# Fitting a nanobody to a phage P1-related protein

The surface this nanobody covers is a patch of helices and loops, where aromatic and aliphatic side chains lie among polar and charged ones. It belongs to a phage P1-related protein from Bacillota, and the sequence used may be just one domain.

Target: MCKCPKLEKIVELNDYNGNFEKYNDYLYEIFLRDLYNNKLYYNNKSIALRRYPEFNGKQDAFYHLTCKFFENNSDERLPDLRRCERLHWIKPGIETNHIAECGKKCFFIYEKNIRGKNKVHMLNVEDRYLIVLEERKDYYLLSTAFYIDNDKTLERKMKDYNRYVNS

Starting nanobody: QVQLVESGGRLVQTGGSLRLSCAASGDTFSIALVGWFRQAPGKEREFVAAIFLIDGLTYYADSVAGRFTISRDNAKNTVALQMNSLKPEDTAIYYCAAILAKHFFKGDYYWGQGTQVTVSS

Modelled complex:
Amino acid sequence: MCKCPKLEKIVELNDYNGNFEKYNDYLYEIFLRDLYNNKLYYNNKSIALRRYPEFNGKQDAFYHLTCKFFENNSDERLPDLRRCERLHWIKPGIETNHIAECGKKCFFIYEKNIRGKNKVHMLNVEDRYLIVLEERKDYYLLSTAFYIDNDKTLERKMKDYNRYVNS
Amino acid sequence: QVQLVESGGRLVQTGGSLRLSCAASGDTFSIALVGWFRQAPGKEREFVAAIFLIDGLTYYADSVAGRFTISRDNAKNTVALQMNSLKPEDTAIYYCAAILAKHFFKGDYYWGQGTQVTVSS
Repeated sequence: MCKCPKLEKIVELNDYNGNFEKYNDYLYEIFLRDLYNNKLYYNNKSIALRRYPEFNGKQDAFYHLTCKFFENNSDERLPDLRRCERLHWIKPGIETNHIAECGKKCFFIYEKNIRGKNKVHMLNVEDRYLIVLEERKDYYLLSTAFYIDNDKTLERKMKDYNRYVNS
Repeated sequence: QVQLVESGGRLVQTGGSLRLSCAASGDTFSIALVGWFRQAPGKEREFVAAIFLIDGLTYYADSVAGRFTISRDNAKNTVALQMNSLKPEDTAIYYCAAILAKHFFKGDYYWGQGTQVTVSS
């Protein structure tokens, strides 16, 4: 059971000696480089990120990819360090032809309708990582990406995949 | 208005143990993270350990991992740093720091006054 070679070592707050400002600068640099300024594609459609509402001059998507849940009118942004540590996994997770380049199916890809929206789930089991895209008419919206820390949740996601491929 | 008071710093011998405490007062409801930092003479302040108060997740600098333990006291607004297997290079002023949820991405911290830890050879 080899881990995906494209999902490199996590980048932790400890790598920046606990300096949250420098770590935040790094996170925003990765967000811009990998996701916002250089568009990703899936199924020949671009992957967009939500810009508004902005907070502290940064796009809404940045906070949803790095923080726990927050309300739009709140001035509180509580970081989800598990999301932060893996922000650099999103681009290689989506872009890599994993069978060709990694020699295995690194991500289990399935679709599920959630509240009237088709959601593409890209699940890496070994590293417990999930990327979710929301399908729109002419593009996808990067909805979320996170680490799955609960075994029951991971099992449910795998059941969703098995249901999808058998339907 | 958050105030932080560290206690427990003193002189100890190499290999010894010491427990620091950080007491928070004031508007403590919005604190997202409590951390310990240290500063040796002539050096920059460096991260030691942190605990996220909502979920209890802890983080440690590599230089102290396995020797130091950060924890919170369920009954009080206090956070402790248990320091074991102390080395002379652990000698520093230790600061408690708190970050509010709205300040996390700005890097604005509330700092205590510091407590001196000295580890003799």

Nothing here is measured: every structure and every effect on binding is a prediction. Residues are numbered sequentially along each chain, without an antibody numbering scheme. The starting design is the first running best.

## 1. What do A32Y, Y59E and Y109R do together?

The binder's A32, Y59 and Y109 rest against the target's L78, L81 and F20, respectively. This mutant is predicted to diminish binding. It has no reliable pose, so the cause is uncertain, though two hydrophobic contacts are being handed to charged side chains.

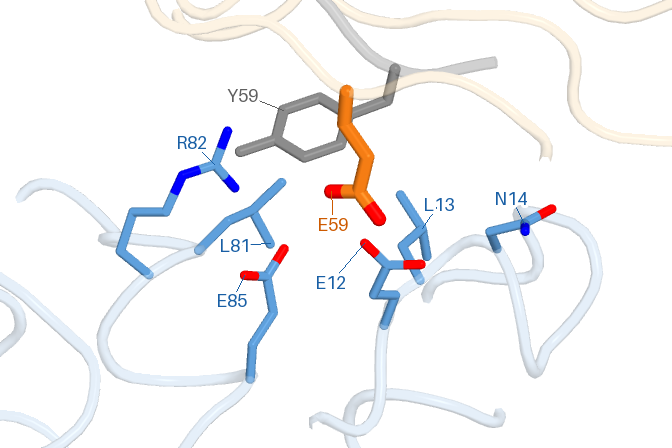
Y59E near the target's E12, L81 and E85, with the old side chain gray, the new one orange and target residues blue. Here and below, any dashes link polar atoms that lie close in one sampled model; some don't hold up in repeat predictions, and the text doesn't count them.

## 2. How does a mutant with L33N, I99P, A101V and Y109F fare?

The binder's L33 and Y109 touch the target's F20, A101 meets the target's E76, and I99 has no lasting partner. Predicted binding is reduced. No dependable pose emerges; proline may distort CDR3, but the four replacements cannot be separated.

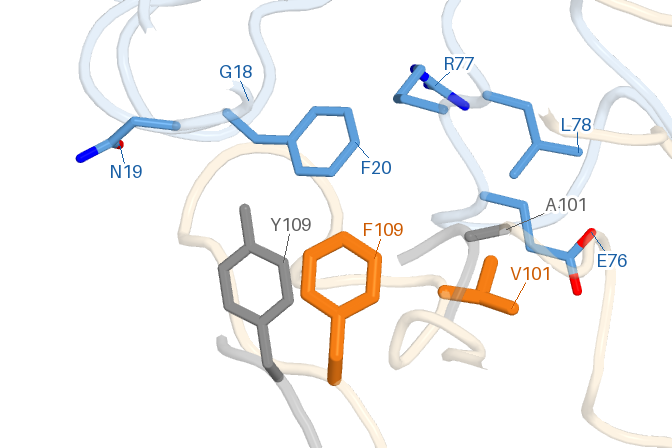
A101V and Y109F with the target's F20, E76 and L78.

## 3. What follows from I99N, K102R, F104I and F105Y?

In CDR3, I99 is free of the target, K102 touches its D75, and F104 lies against its F20 and P79. The binder's F105 contacts the target's N24, Y63, C67 and R77, with a backbone hydrogen bond to N24. The mutant comes out behind in the prediction, and its placement is too uncertain to blame any one replacement.

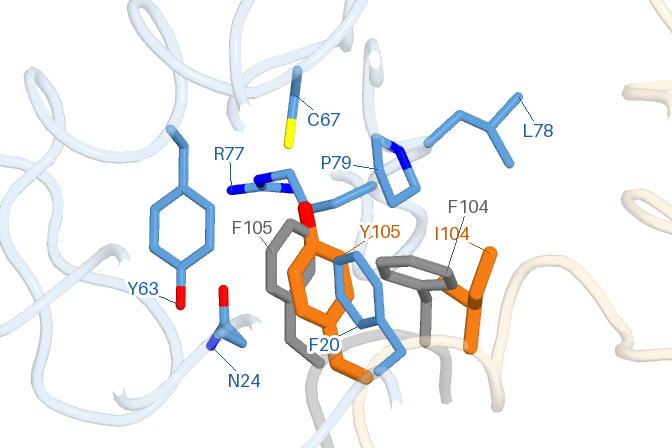
F105Y and F104I with the target's F20, N24, Y63 and P79.

## 4. Does I54L matter?

The binder's I54, in CDR2, leans on the target's L78. Predicted binding is essentially unchanged, and I54 stays. Leucine makes no consistent contact, suggesting that this touch contributes little here.

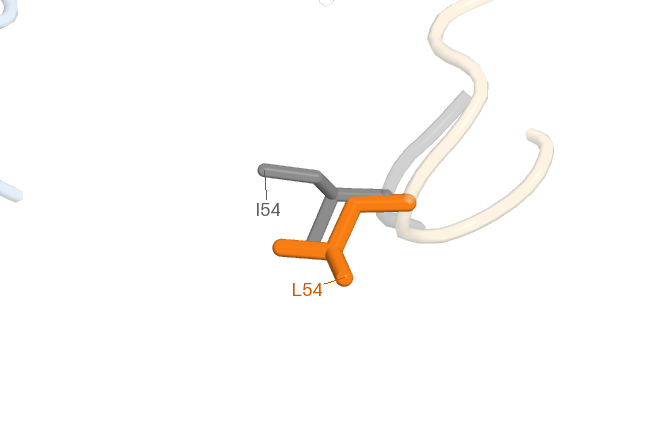
I54L, with the old binder laid onto the new pose and no target residue near enough to draw.

## 5. What about F105L alone?

The binder's F105 sits among the target's N24, Y63, C67 and R77. The leucine mutant is expected to be a weaker binder. It finds no convincing pose, perhaps because this site needs a broad aromatic ring to fill it.

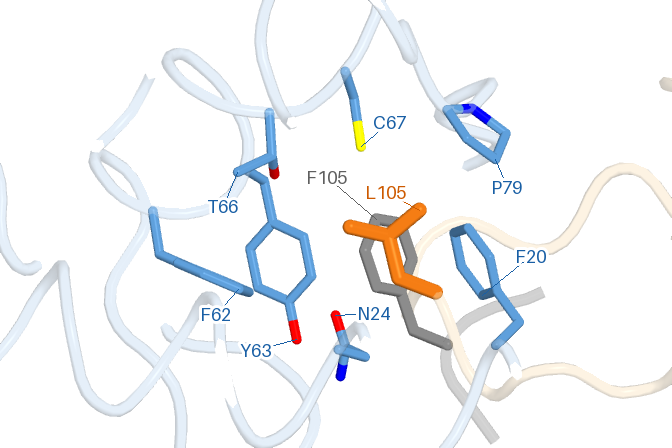
F105L with the target's N24, Y63 and C67.

## 6. And F104L alone?

The binder's F104 covers the target's F20 and P79. This replacement is predicted to diminish binding. Without a trustworthy pose, one can only infer that leucine fits this hydrophobic spot less well in the starting design.

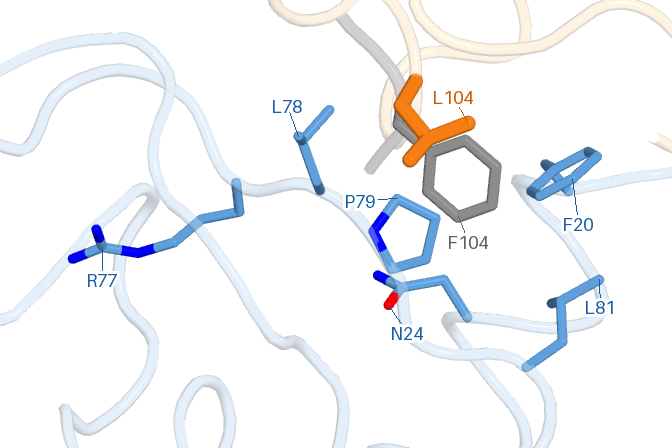
F104L with the target's F20 and P79.

## 7. What does L33V change?

The binder's L33, in CDR1, rests on the target's F20. Predicted binding stays about level, and L33 is kept. Valine only grazes the target's L78, and the binder's F105 loses its hydrogen bond to the target's N24. Neither original contact appears essential.

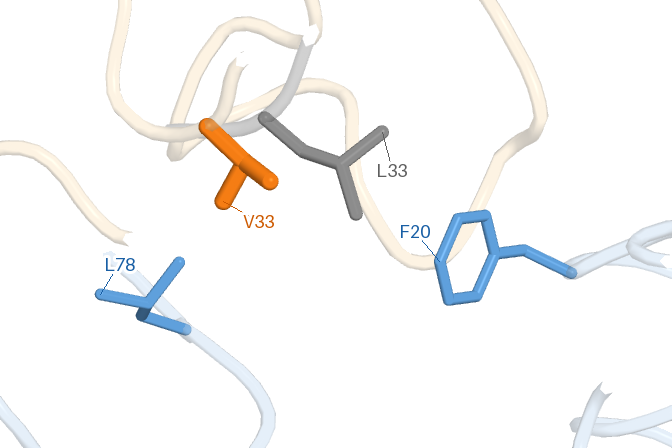
L33V with the target's F20 and L78.

## 8. How do L33K, I54T, Y59W and F104V combine?

The binder's L33 and F104 share the target's F20, with F104 also on its P79; I54 and Y59 meet the target's L78 and L81. The combination comes out behind in the prediction. Its pose is unresolved, and lost hydrophobic packing is one possible cause.

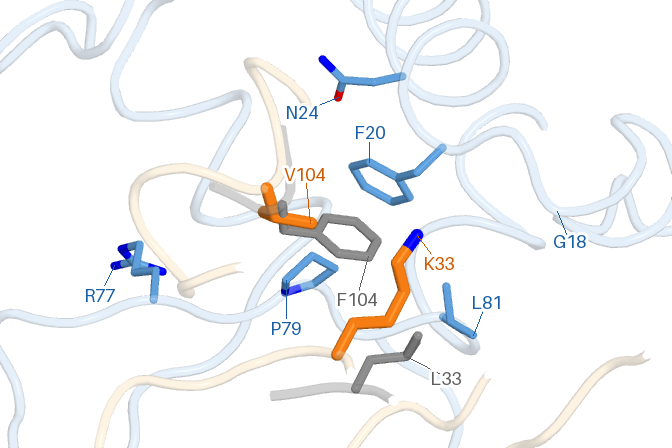
F104V and L33K with the target's F20, P79 and L81.

## 9. What happens with F52Y, L57Y and F105Y?

The binder's F52 lies on the target's P79 and L81, L57 has no regular partner, and F105 occupies the site by the target's N24 and Y63. This mutant is expected to be a far stronger binder and becomes the running best.

Y52 hydrogen-bonds to the backbone of the target's P79 while staying on its L81. Y57 reaches the target's R82, and Y105 adds the target's P79 but loses the backbone bond to N24. The binder's D55 moves its salt bridge from the target's K68 to R82. Tyrosine probably suits this mixed surface by offering both a ring and a hydroxyl, though no replacement earns the credit alone.

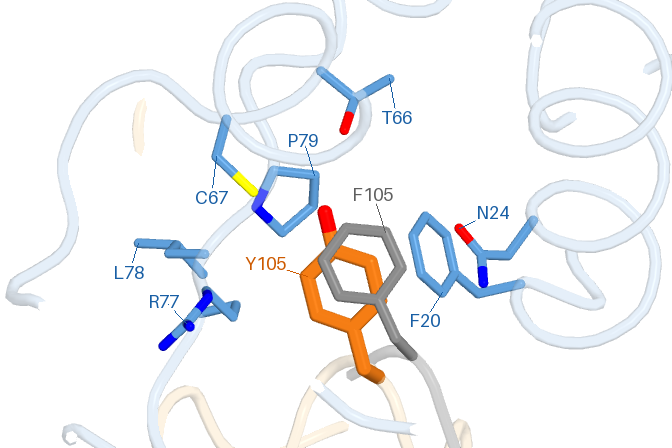
F105Y with the target's N24, C67, R77 and P79.

## 10. Where do L33F, Y59S and A101K lead?

The binder's L33 now brushes the target's L13, and A101 touches its L78. The binder's Y59 contacts the target's E12, L13, N14 and L81, and hydrogen-bonds to its R82 and E85. Predicted binding is reduced, so none of the replacements is kept.

F33 settles on the target's L13, S59 hydrogen-bonds to its E12, and K101 only skims its E76 and L78. The binder's D55 loses its salt bridge. These contacts do not single out a cause.

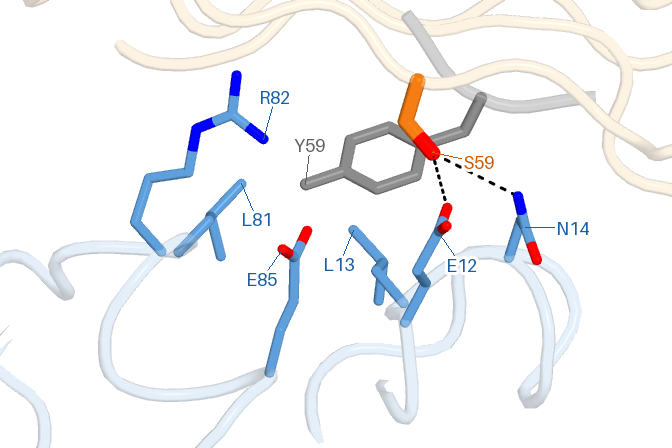
Y59S with the target's E12, L81, R82 and E85.

## 11. What does Y59S do by itself?

The binder's Y59 spans the target's E12 to N14 and its L81, R82 and E85. Serine is predicted to boost binding and joins the running best.

S59 hydrogen-bonds to the target's E12, and the binder's Y57 gains the target's L81, perhaps using the vacated space. The binder's D55 pairs with the target's K68 again, despite lying near its like-charged D80. The previous mutant's loss therefore seems to come from L33F, A101K or both in that setting.

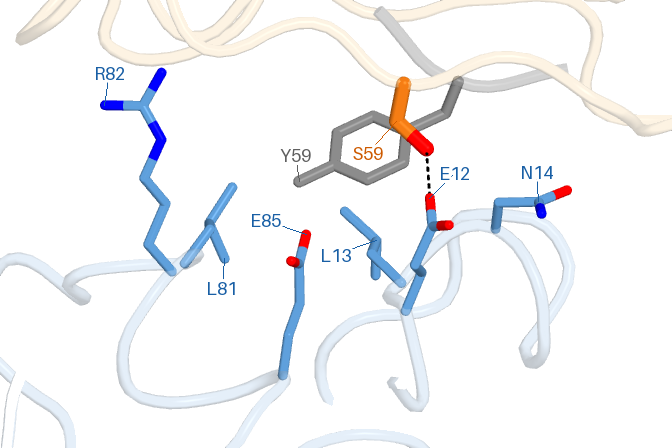
Y59S with the target's E12, N14 and L81.

## 12. Does K106R make a difference?

The binder's K106, in CDR3, makes only glancing contact with the target's E21. The mutant comes out far behind in the prediction. Arginine keeps both the charge and the faint touch, so the contacts leave this large drop unexplained.

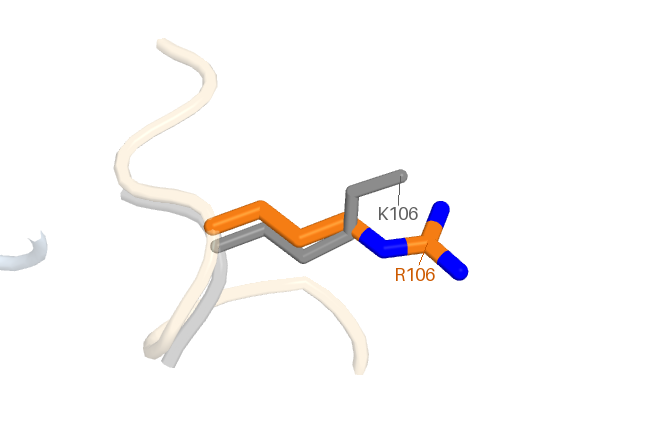
K106R, with no target residue near enough to draw.

## 13. What is the effect of D108Y?

The binder's D108, also in CDR3, has no persistent target contact. Predicted binding is about the same, and D108 remains. Tyrosine finds no partner either, which probably explains the indifference.

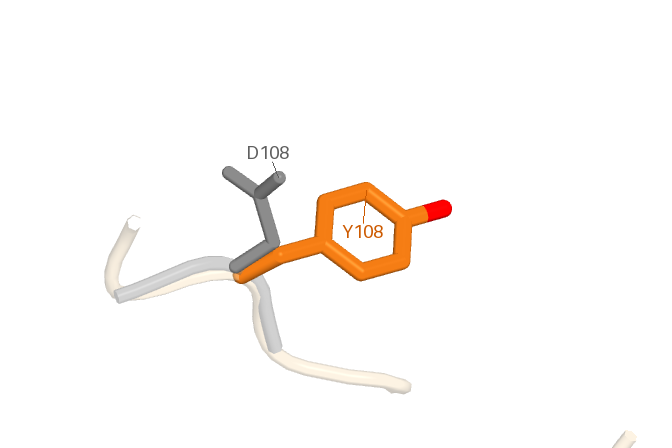
D108Y, with no target residue near enough to draw.

## 14. What comes of Y52F, S59Y, A101K and F104I?

The binder's Y52 and S59 hydrogen-bond to the target's P79 backbone and E12, respectively. A101 touches the target's L78, and F104 its F20 and P79. This mutant is expected to be a far weaker binder, and it has no credible pose. Removing the hydroxyl at 52 and restoring bulk at 59 may contribute, but neither is tested alone here.

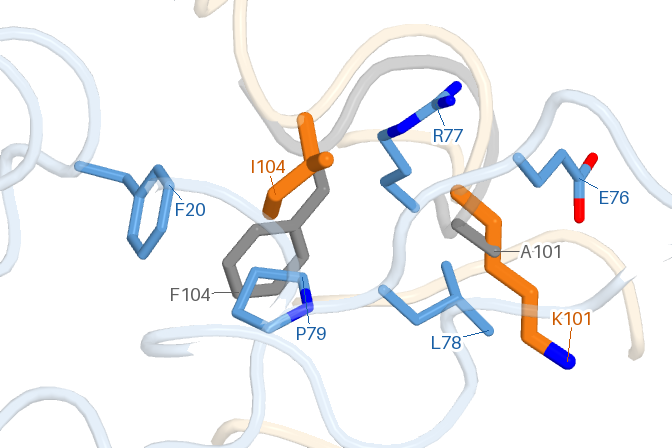
F104I and A101K with the target's F20, L78 and P79.

## 15. How about L33F, A101K, F104I and Y109R?

The binder's L33 grazes the target's L13 and L81, A101 meets its L78, and F104 covers its F20 and P79. The binder's Y109 hydrogen-bonds to the backbone of the target's G18. Predicted binding is improved, and all four replacements enter the running best.

The pose shifts. F33 bridges the target's L13 and F20, K101 hydrogen-bonds to its N73 while touching L78, and I104 stays on its F20 and P79. R109 has no stable contact. The binder's Y57 gains a hydrogen bond to the target's E12, and D55 returns to the target's R82. Each replacement also appears in a losing mutant, so the benefit likely depends on the combination and the new pose.

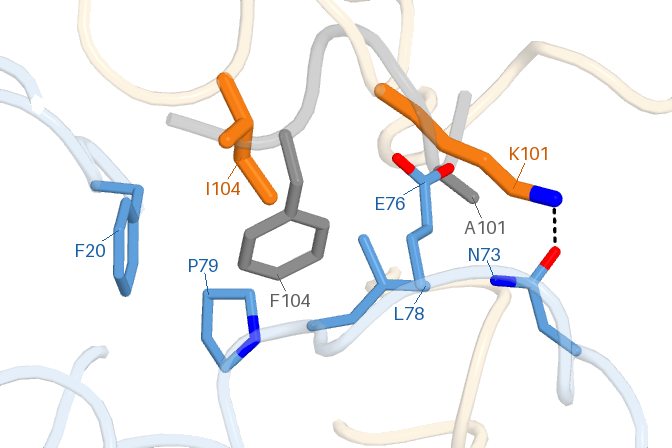
F104I and A101K with the target's F20, N73, L78 and P79.

## What does this target want from a binder?

The best design overall comes from mutant 15 and is predicted to bind far better than the start. It carries L33F, F52Y, L57Y, Y59S, A101K, F104I, F105Y and Y109R.

Final nanobody: QVQLVESGGRLVQTGGSLRLSCAASGDTFSIAFVGWFRQAPGKEREFVAAIYLIDGYTSYADSVAGRFTISRDNAKNTVALQMNSLKPEDTAIYYCAAILKKHIYKGDRYWGQGTQVTVSS

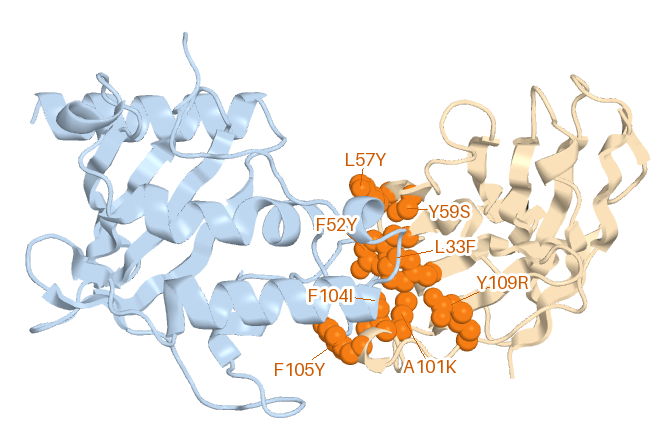
The final complex, with the target pale blue, the binder pale orange and side chains that differ from the start as orange spheres.

The predictions favor hydrophobic cover for the target's L13, F20, L78, P79 and L81, supplied by the binder's F33, Y52, I54, Y57 and I104. They also favor an aromatic ring at binder position 105, beside the target's N24 and Y63.

Around that core, the preferred design uses polar partners: Y52 for the target's P79 backbone, Y57 for its E12 and N14, D55 for its R82, and K101 for its N73. With tyrosine at binder position 57, a small serine is favored at 59.

The predictions argue against arginine at binder position 106 and, at least in the starting design, leucine at 104 or 105. Even conservative replacements need checking in the combination where they will be used.